The target is a carboxymuconolactone decarboxylase family protein from Macrococcus, or possibly one domain of it. Its site is a largely helical surface where nonpolar side chains lie among charged ones, and the binder is a 77-residue minibinder. The structures here are computed models, so every effect on binding is a prediction, not a measurement.

Target sequence: MNYNYMQENKELMNFMLKGESLIARSNIDEELSELIKLNISEINGCEYCIKMHIGELRRLNVDEEKISEIRDYNTSELYSEKERITLKFTEGINVIKDFGDYDKIKQLMEYFTEKDIIDLILITNNINSWNRYNIITEKA

Starting binder: QTEDEDIEAILDFMSEVVELADQGAPDEDYRKAAQDLLKKVPDSMKRVVRTGIYVAPFNLDPGVDSEKIQKILLEEV

Co-folded model of the target and the binder:
């Protein structure tokens, strides 16, 4: 595509950055936010976003082995139960038509308030939107 | 300062980076732009600034080294 949405659409950038500001002000810790973003970027195949979020996890001093095991989070001993259930939930809602396991929401509430769960949805929506813009525009 | 004003400052910074790239500005101009932005926004907005750096609307003429520019900016934040 020839349309550079990052340069040509300041209103869209304002909207997306407000989403990032809400995420930054949430009670969801930064490492967990970056793990969610990395996992969804891996699933969607956004190479630029994968590189970006690996870089951010390194800046946060996350162990390289933990970063490399992101797609194995369900079985990796480097991931806590809170991290596993969070990654499973956000992965599951990324393609919402197949989501039907509302018992997972009860499990989340052992770790999260209802507002925190809404913020997990926000993180999922924002990263999925960034991935779609970059993939469709050929990583502008 | 409000969140809306913080976000506008970040957007203005992203536009300034594009202008500096169009001008072929020296590395020091990018560092100063980042330092000046950090004086305007609270520390809590640094994560949003970093997002802006990654997604900034760079003018990508073949001669512009956008990875170098991003590295310089990320070092300041």
């Amino acid at each position: 595509m020839n349309y550079n949405y990052m340069q040509e659409n300041k209103e869209l950038m304002n909207f997306m950055l407000k989403g990032e500001s809400l995420i930054a002000r949430s009670n969801i810790d930064e490492e967990l936010s970056e793990l969610i973003k990395l996992n969804i970027s891996e699933i969607n195949g956004c190479e630029y976003c994968i590189k970006m979020h690996i870089g951010e996890l390194r800046r946060l001093n996350v162990d390289e082995e933990k970063i490399s095991e992101i797609r194995d989070y369900n079985t990796s001993e480097l991931y806590s139960e809170k991290e596993r259930i969070t990654l499973k939930f956000t992965e599951g809602i990324n393609v919402i038509k197949d989501f039907g396991d509302y018992d997972k929401i009860k499990q989340l509430m052992e770790y999260f308030t209802e507002k925190d769960i809404i913020d997990l949805i926000l993180i999922t929506n924002n990263i999925n939107s960034w991935n779609r813009y970059n993939i469709i525009t050929e990583k502008a | 300062q409000t969140e809306d004003e913080d976000i506008e400052a970040i957007l203005d910074f992203m536009s300034e980076v594009v202008e500096l790239a169009d001008q072929g500005a020296p590395d020091e101009d990018y560092r100063k732009a980042a330092q000046d932005l950090l004086k305007k926004v609270p520390d809590s907005m640094k994560r949003v600034v970093r997002t802006g750096i990654y997604v900034a609307p760079f003018n990508l003429d073949p001669g512009v080294d956008s990875e170098k520019i991003q590295k310089i900016l990320l070092e300041e934040v």

Each trial makes one or more replacements in the incumbent, the best binder so far, and is judged against it.

The first trial is I7Q+R50Q. I7, in binder helix 1, packs against target N14, L17 and K18, while R50, in helix 3, forms a salt bridge with target E56. The pair may render the binder far less potent than the incumbent. Q7 retains only K18 and Q50 loses the bridge, so lost nonpolar packing and lost charge pairing are both plausible causes.

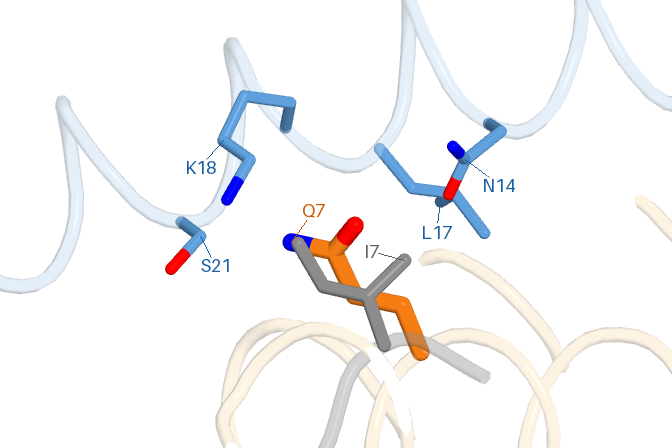
I7Q beside target N14, L17, K18 and S21, with the old side chain gray, the new one orange and target residues blue. Each close-up shows one of several predicted models, with close polar atoms joined by dashes; the description keeps to bonds found in a majority of the models.

D12P replaces a helix 1 aspartate that pairs with target K10. Once it is in the sequence, predicted affinity is much lower. P12 makes no lasting contact, and proline, lacking a backbone NH, probably disturbs the helix too.

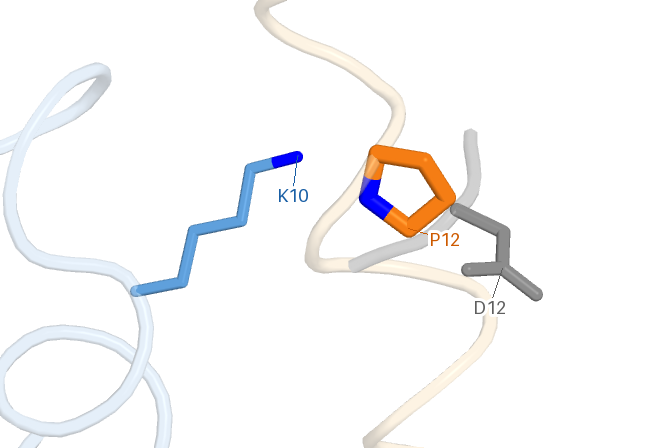
D12P beside target K10.

D4T+I7N changes D4, which bridges to target K18, and again the I7 that packs on N14, L17 and K18. Think of it as a predicted downgrade to binding. T4 leaves the target and N7 keeps only L17. Shorter, neutral, polar side chains seem to supply neither the charge nor the packing.

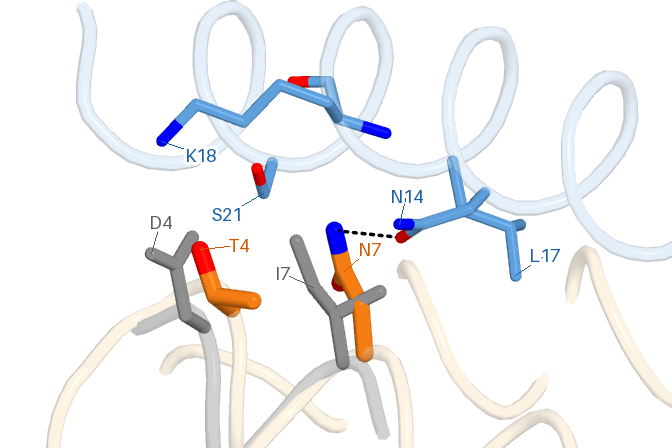
D4T+I7N beside target N14, L17, K18 and S21.

F58H alters a helix 3 phenylalanine with no persistent target contact. Its predicted effect on binding goes down as favorable. H58 packs against target M6 and Y48, and the backbone of binder N59 gains a hydrogen bond to target N4. The smaller, more polar ring may settle more easily here. This design becomes the incumbent.

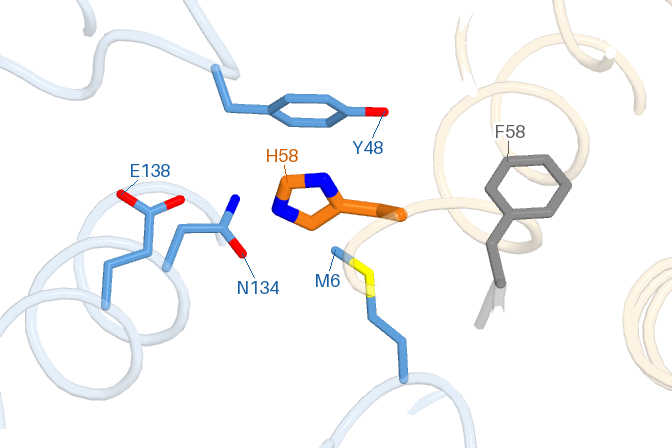
F58H beside target M6, Y48, N134 and E138, with the old binder laid onto the new pose.

M45I+L60I involves two peripheral residues: M45 in helix 3 grazes target S21, and L60 in a loop grazes target Q7. It may leave the binder less potent than the incumbent. I45 packs on S21 and I60 remains marginal, so the contacts do not explain the result.

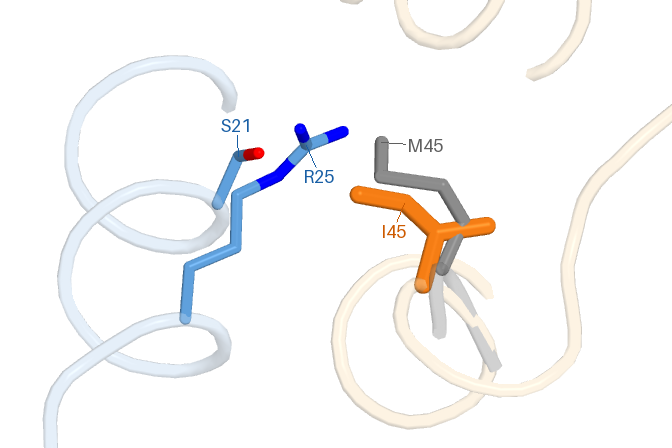
M45I beside target S21 and R25.

E3R+M14E changes helix 1, where E3 hydrogen-bonds to target S21 and bridges to R25, and M14 brushes target L17. With both in place, affinity is expected to be much lower. R3 puts a positive charge beside R25, E14 sits near nonpolar target M13 and L17, and the bond from binder N59 to N4 disappears. Repulsion and a poorly solvated carboxylate could each contribute.

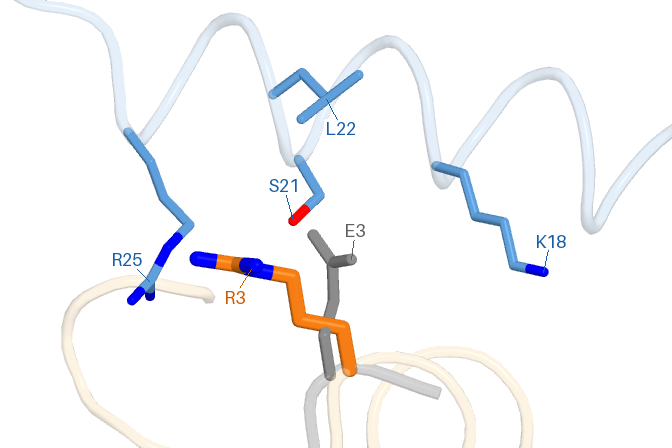
E3R beside target K18, S21, L22 and R25.

E3V changes that same partner of target S21 and R25 on its own. Consider it a roughly neutral replacement for predicted binding, which leaves the incumbent in place. V3 only skims both residues, but binder M45 now packs on S21, perhaps offsetting the lost polar bonds.

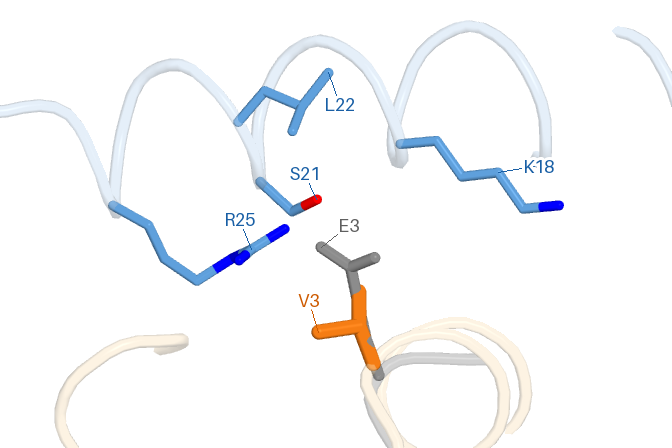
E3V beside target K18, S21, L22 and R25.

S15D+N59A replaces S15, a helix 1 residue without a stable contact, and N59, whose backbone bonds to target N4. The modelled effect on binding is favorable. D15 bridges to target K10, while A59 makes backbone hydrogen bonds to N4 and Q7 and packs on M6. Binder H58 also reaches target K139. The added charge pair and a closer fit may both help, though their shares cannot be separated. The incumbent now carries F58H+S15D+N59A.

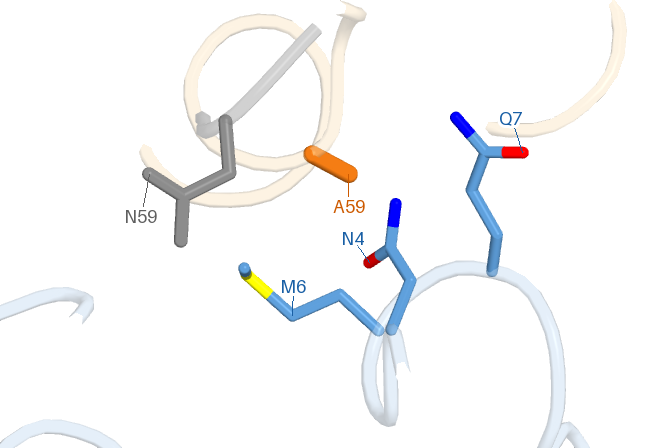
N59A beside target N4, M6 and Q7.

G52A adds a methyl group at a helix 3 position with no regular target contact. It may make the binder less potent than the incumbent. A52 makes no contact either, and binder H58 stops packing on target K139. A small shift in helix packing is possible, but the contacts give no direct cause.

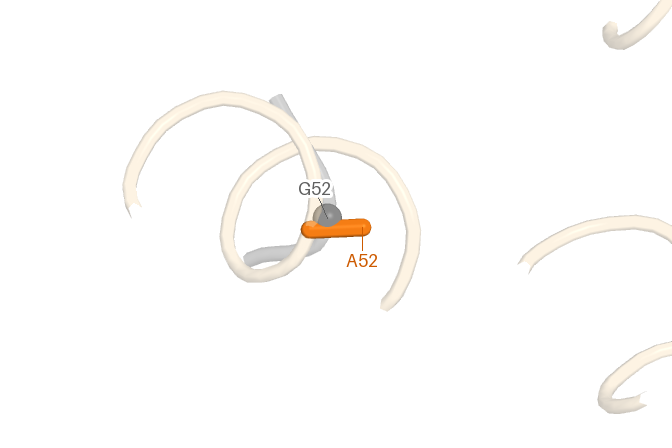
G52A, with no target residue close enough to be drawn.

E3V+G52A combines replacements of E3, bonded to target S21 and R25, and the noncontacting G52. Once both are present, predicted affinity is lower. V3 loses the polar bonds, and binder T51 and H58 lose their packing on target L17 and K139, respectively. G52A is unfavorable alone, so this says little about valine.

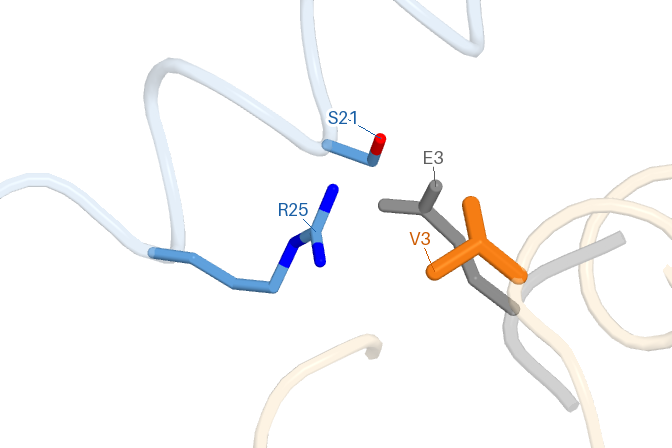
E3V beside target S21 and R25.

D4E+L60Y lengthens the acid paired with target K18 and replaces the loop leucine near target Q7. Think of the pair as an expected downgrade to binding. Neither new residue holds a target contact. Since E4 keeps the charge yet loses the bridge, side-chain length may matter here.

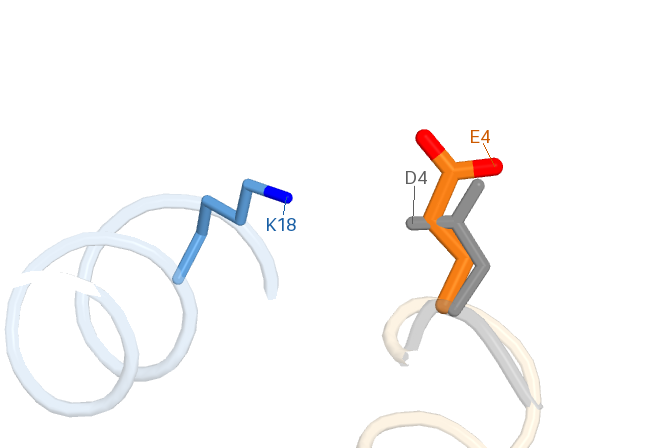
D4E beside target K18.

L11Q+E67Q changes L11 in helix 1, packed against target M13, N14 and L17, and E67 in helix 4, bridged to target K51. Its computed effect on binding is unfavorable. Q11 keeps N14 and bonds to the backbone of target K10, while Q67 loses contact. One hydrogen bond apparently cannot repay the lost nonpolar packing and salt bridge.

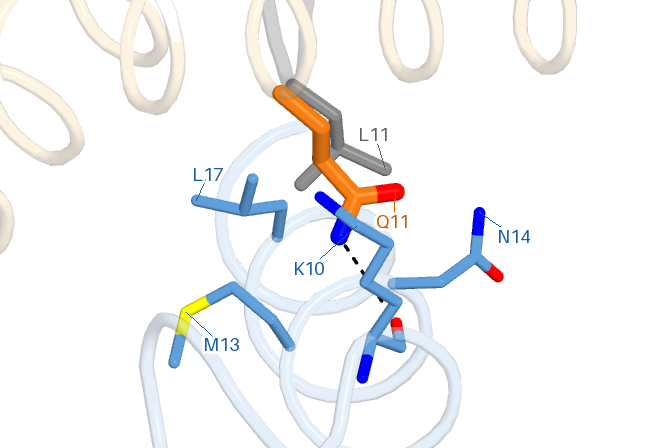
L11Q beside target K10, M13, N14 and L17.

I7Y+A59L enlarges I7, on target N14, L17 and K18, and A59, which meets target N4, M6 and Q7. It may render the binder far less potent than the incumbent. Y7 keeps all three partners and bonds to the N14 backbone. L59 adds packing on target M13 but loses the N4 bond, and binder E3 loses its bond to S21. Extra bulk at either position could be displacing the binder.

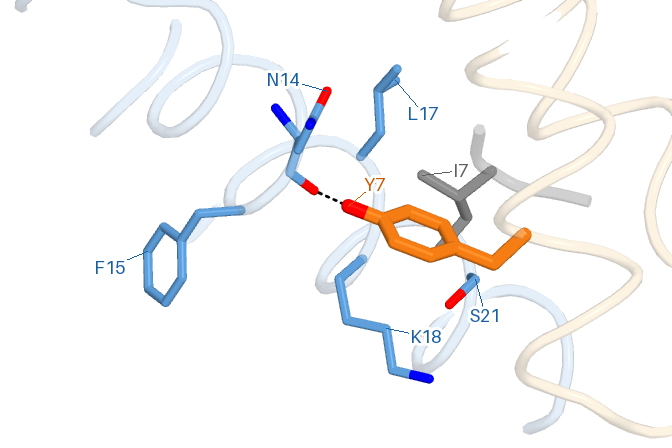
I7Y beside target N14, F15, L17, K18 and S21.

E8W+M14Y puts aromatic rings in helix 1, where E8 and M14 only brush target N14 and L17, respectively. With these replacements, modelled affinity is much lower. W8 packs on target K10 and N14, Y14 stays marginal, and binder H58 loses K139. The contacts hardly explain so large a drop, though crowding or the loss of an acid near K10 might.

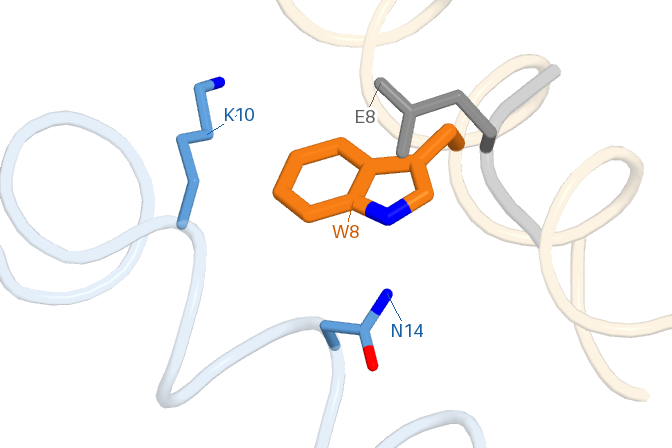
E8W beside target K10 and N14.

E3D+A59F shortens the acid bonded to target S21 and R25 and enlarges the alanine by target N4, M6 and Q7. Count it as a large predicted downgrade to binding. D3 preserves both polar bonds, whereas F59 keeps M6 but loses both backbone hydrogen bonds. Suspicion falls on the ring holding the backbone away, although it is not tested alone.

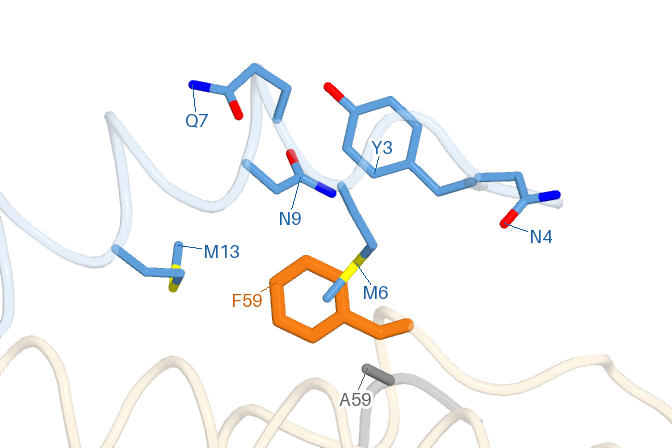
A59F beside target Y3, N4, M6, Q7, N9 and M13.

E3V returns alone, now in the incumbent with D15 and A59, where E3 still bonds to target S21 and R25. Its predicted effect on binding goes down as unfavorable. V3 packs on R25 without either polar bond, and binder H58 loses K139. Binder M45 again picks up S21, so whether such packing compensates seems to depend on the rest of the design.

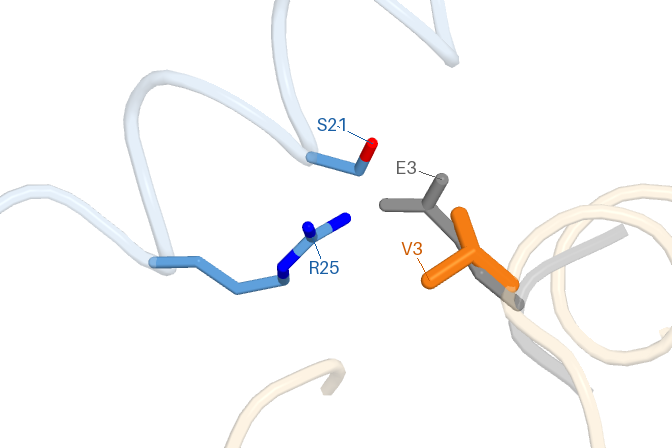
E3V beside target S21 and R25.

E3W+T51L replaces that same glutamate at target S21 and R25, along with T51, a helix 3 residue resting on target L17. The pair may leave the binder far less potent than the incumbent. W3 packs on target K18, S21, L22 and R25 and keeps a hydrogen bond to S21, while L51 covers L17, E20 and W130. Despite the broader contact, the lost salt bridge or crowding may dominate.

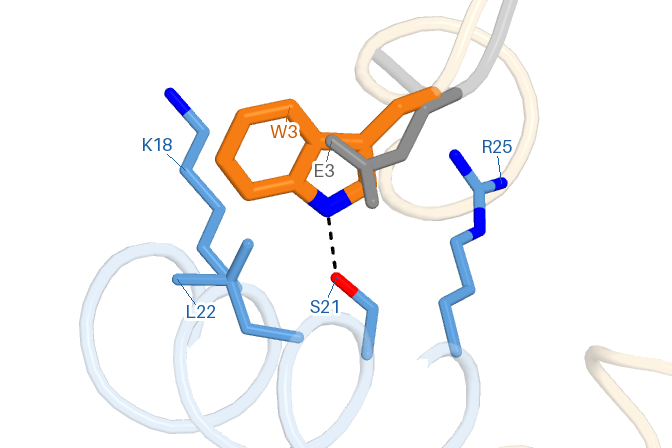
E3W beside target K18, S21, L22 and R25.

The best design carries S15D+F58H+N59A. It is predicted to bind far better than the start, with a confidently modelled interface.

Final binder: QTEDEDIEAILDFMDEVVELADQGAPDEDYRKAAQDLLKKVPDSMKRVVRTGIYVAPHALDPGVDSEKIQKILLEEV

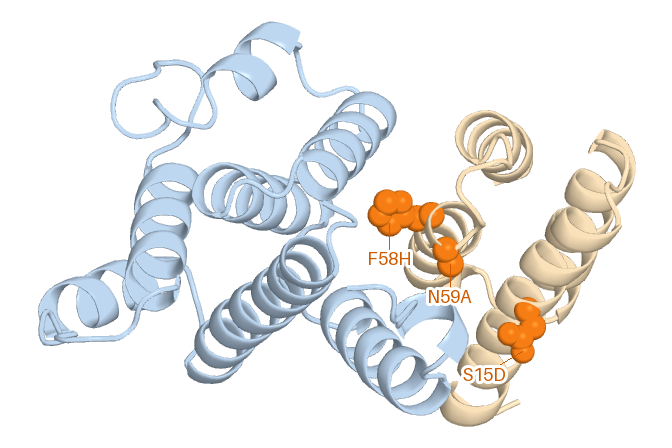
The final complex, with the target pale blue, the binder pale orange and side chains that differ from the start as orange spheres.

The predictions favor medium-sized nonpolar residues at binder I7 and L11, over target L17 and its neighbors, ringed by complementary charges. These are acids at binder positions 3, 4, 15 and 67, facing target R25, K18, K10 and K51, and arginines at 47 and 50, facing target E30 and E56. In helix 3, the models favor histidine at 58 against target M6 and Y48, and a small residue at 59 that lets the backbone reach N4 and Q7. Binder V48, Y54 and V55 also pack on the target but are never varied.

The predictions argue against proline at binder position 12, alanine in place of G52 and, less certainly because they come in paired replacements, polar residues at 7 and 11, a positive charge at 3, and added bulk at 7 or 59. More contact alone does not predict tighter binding to this target.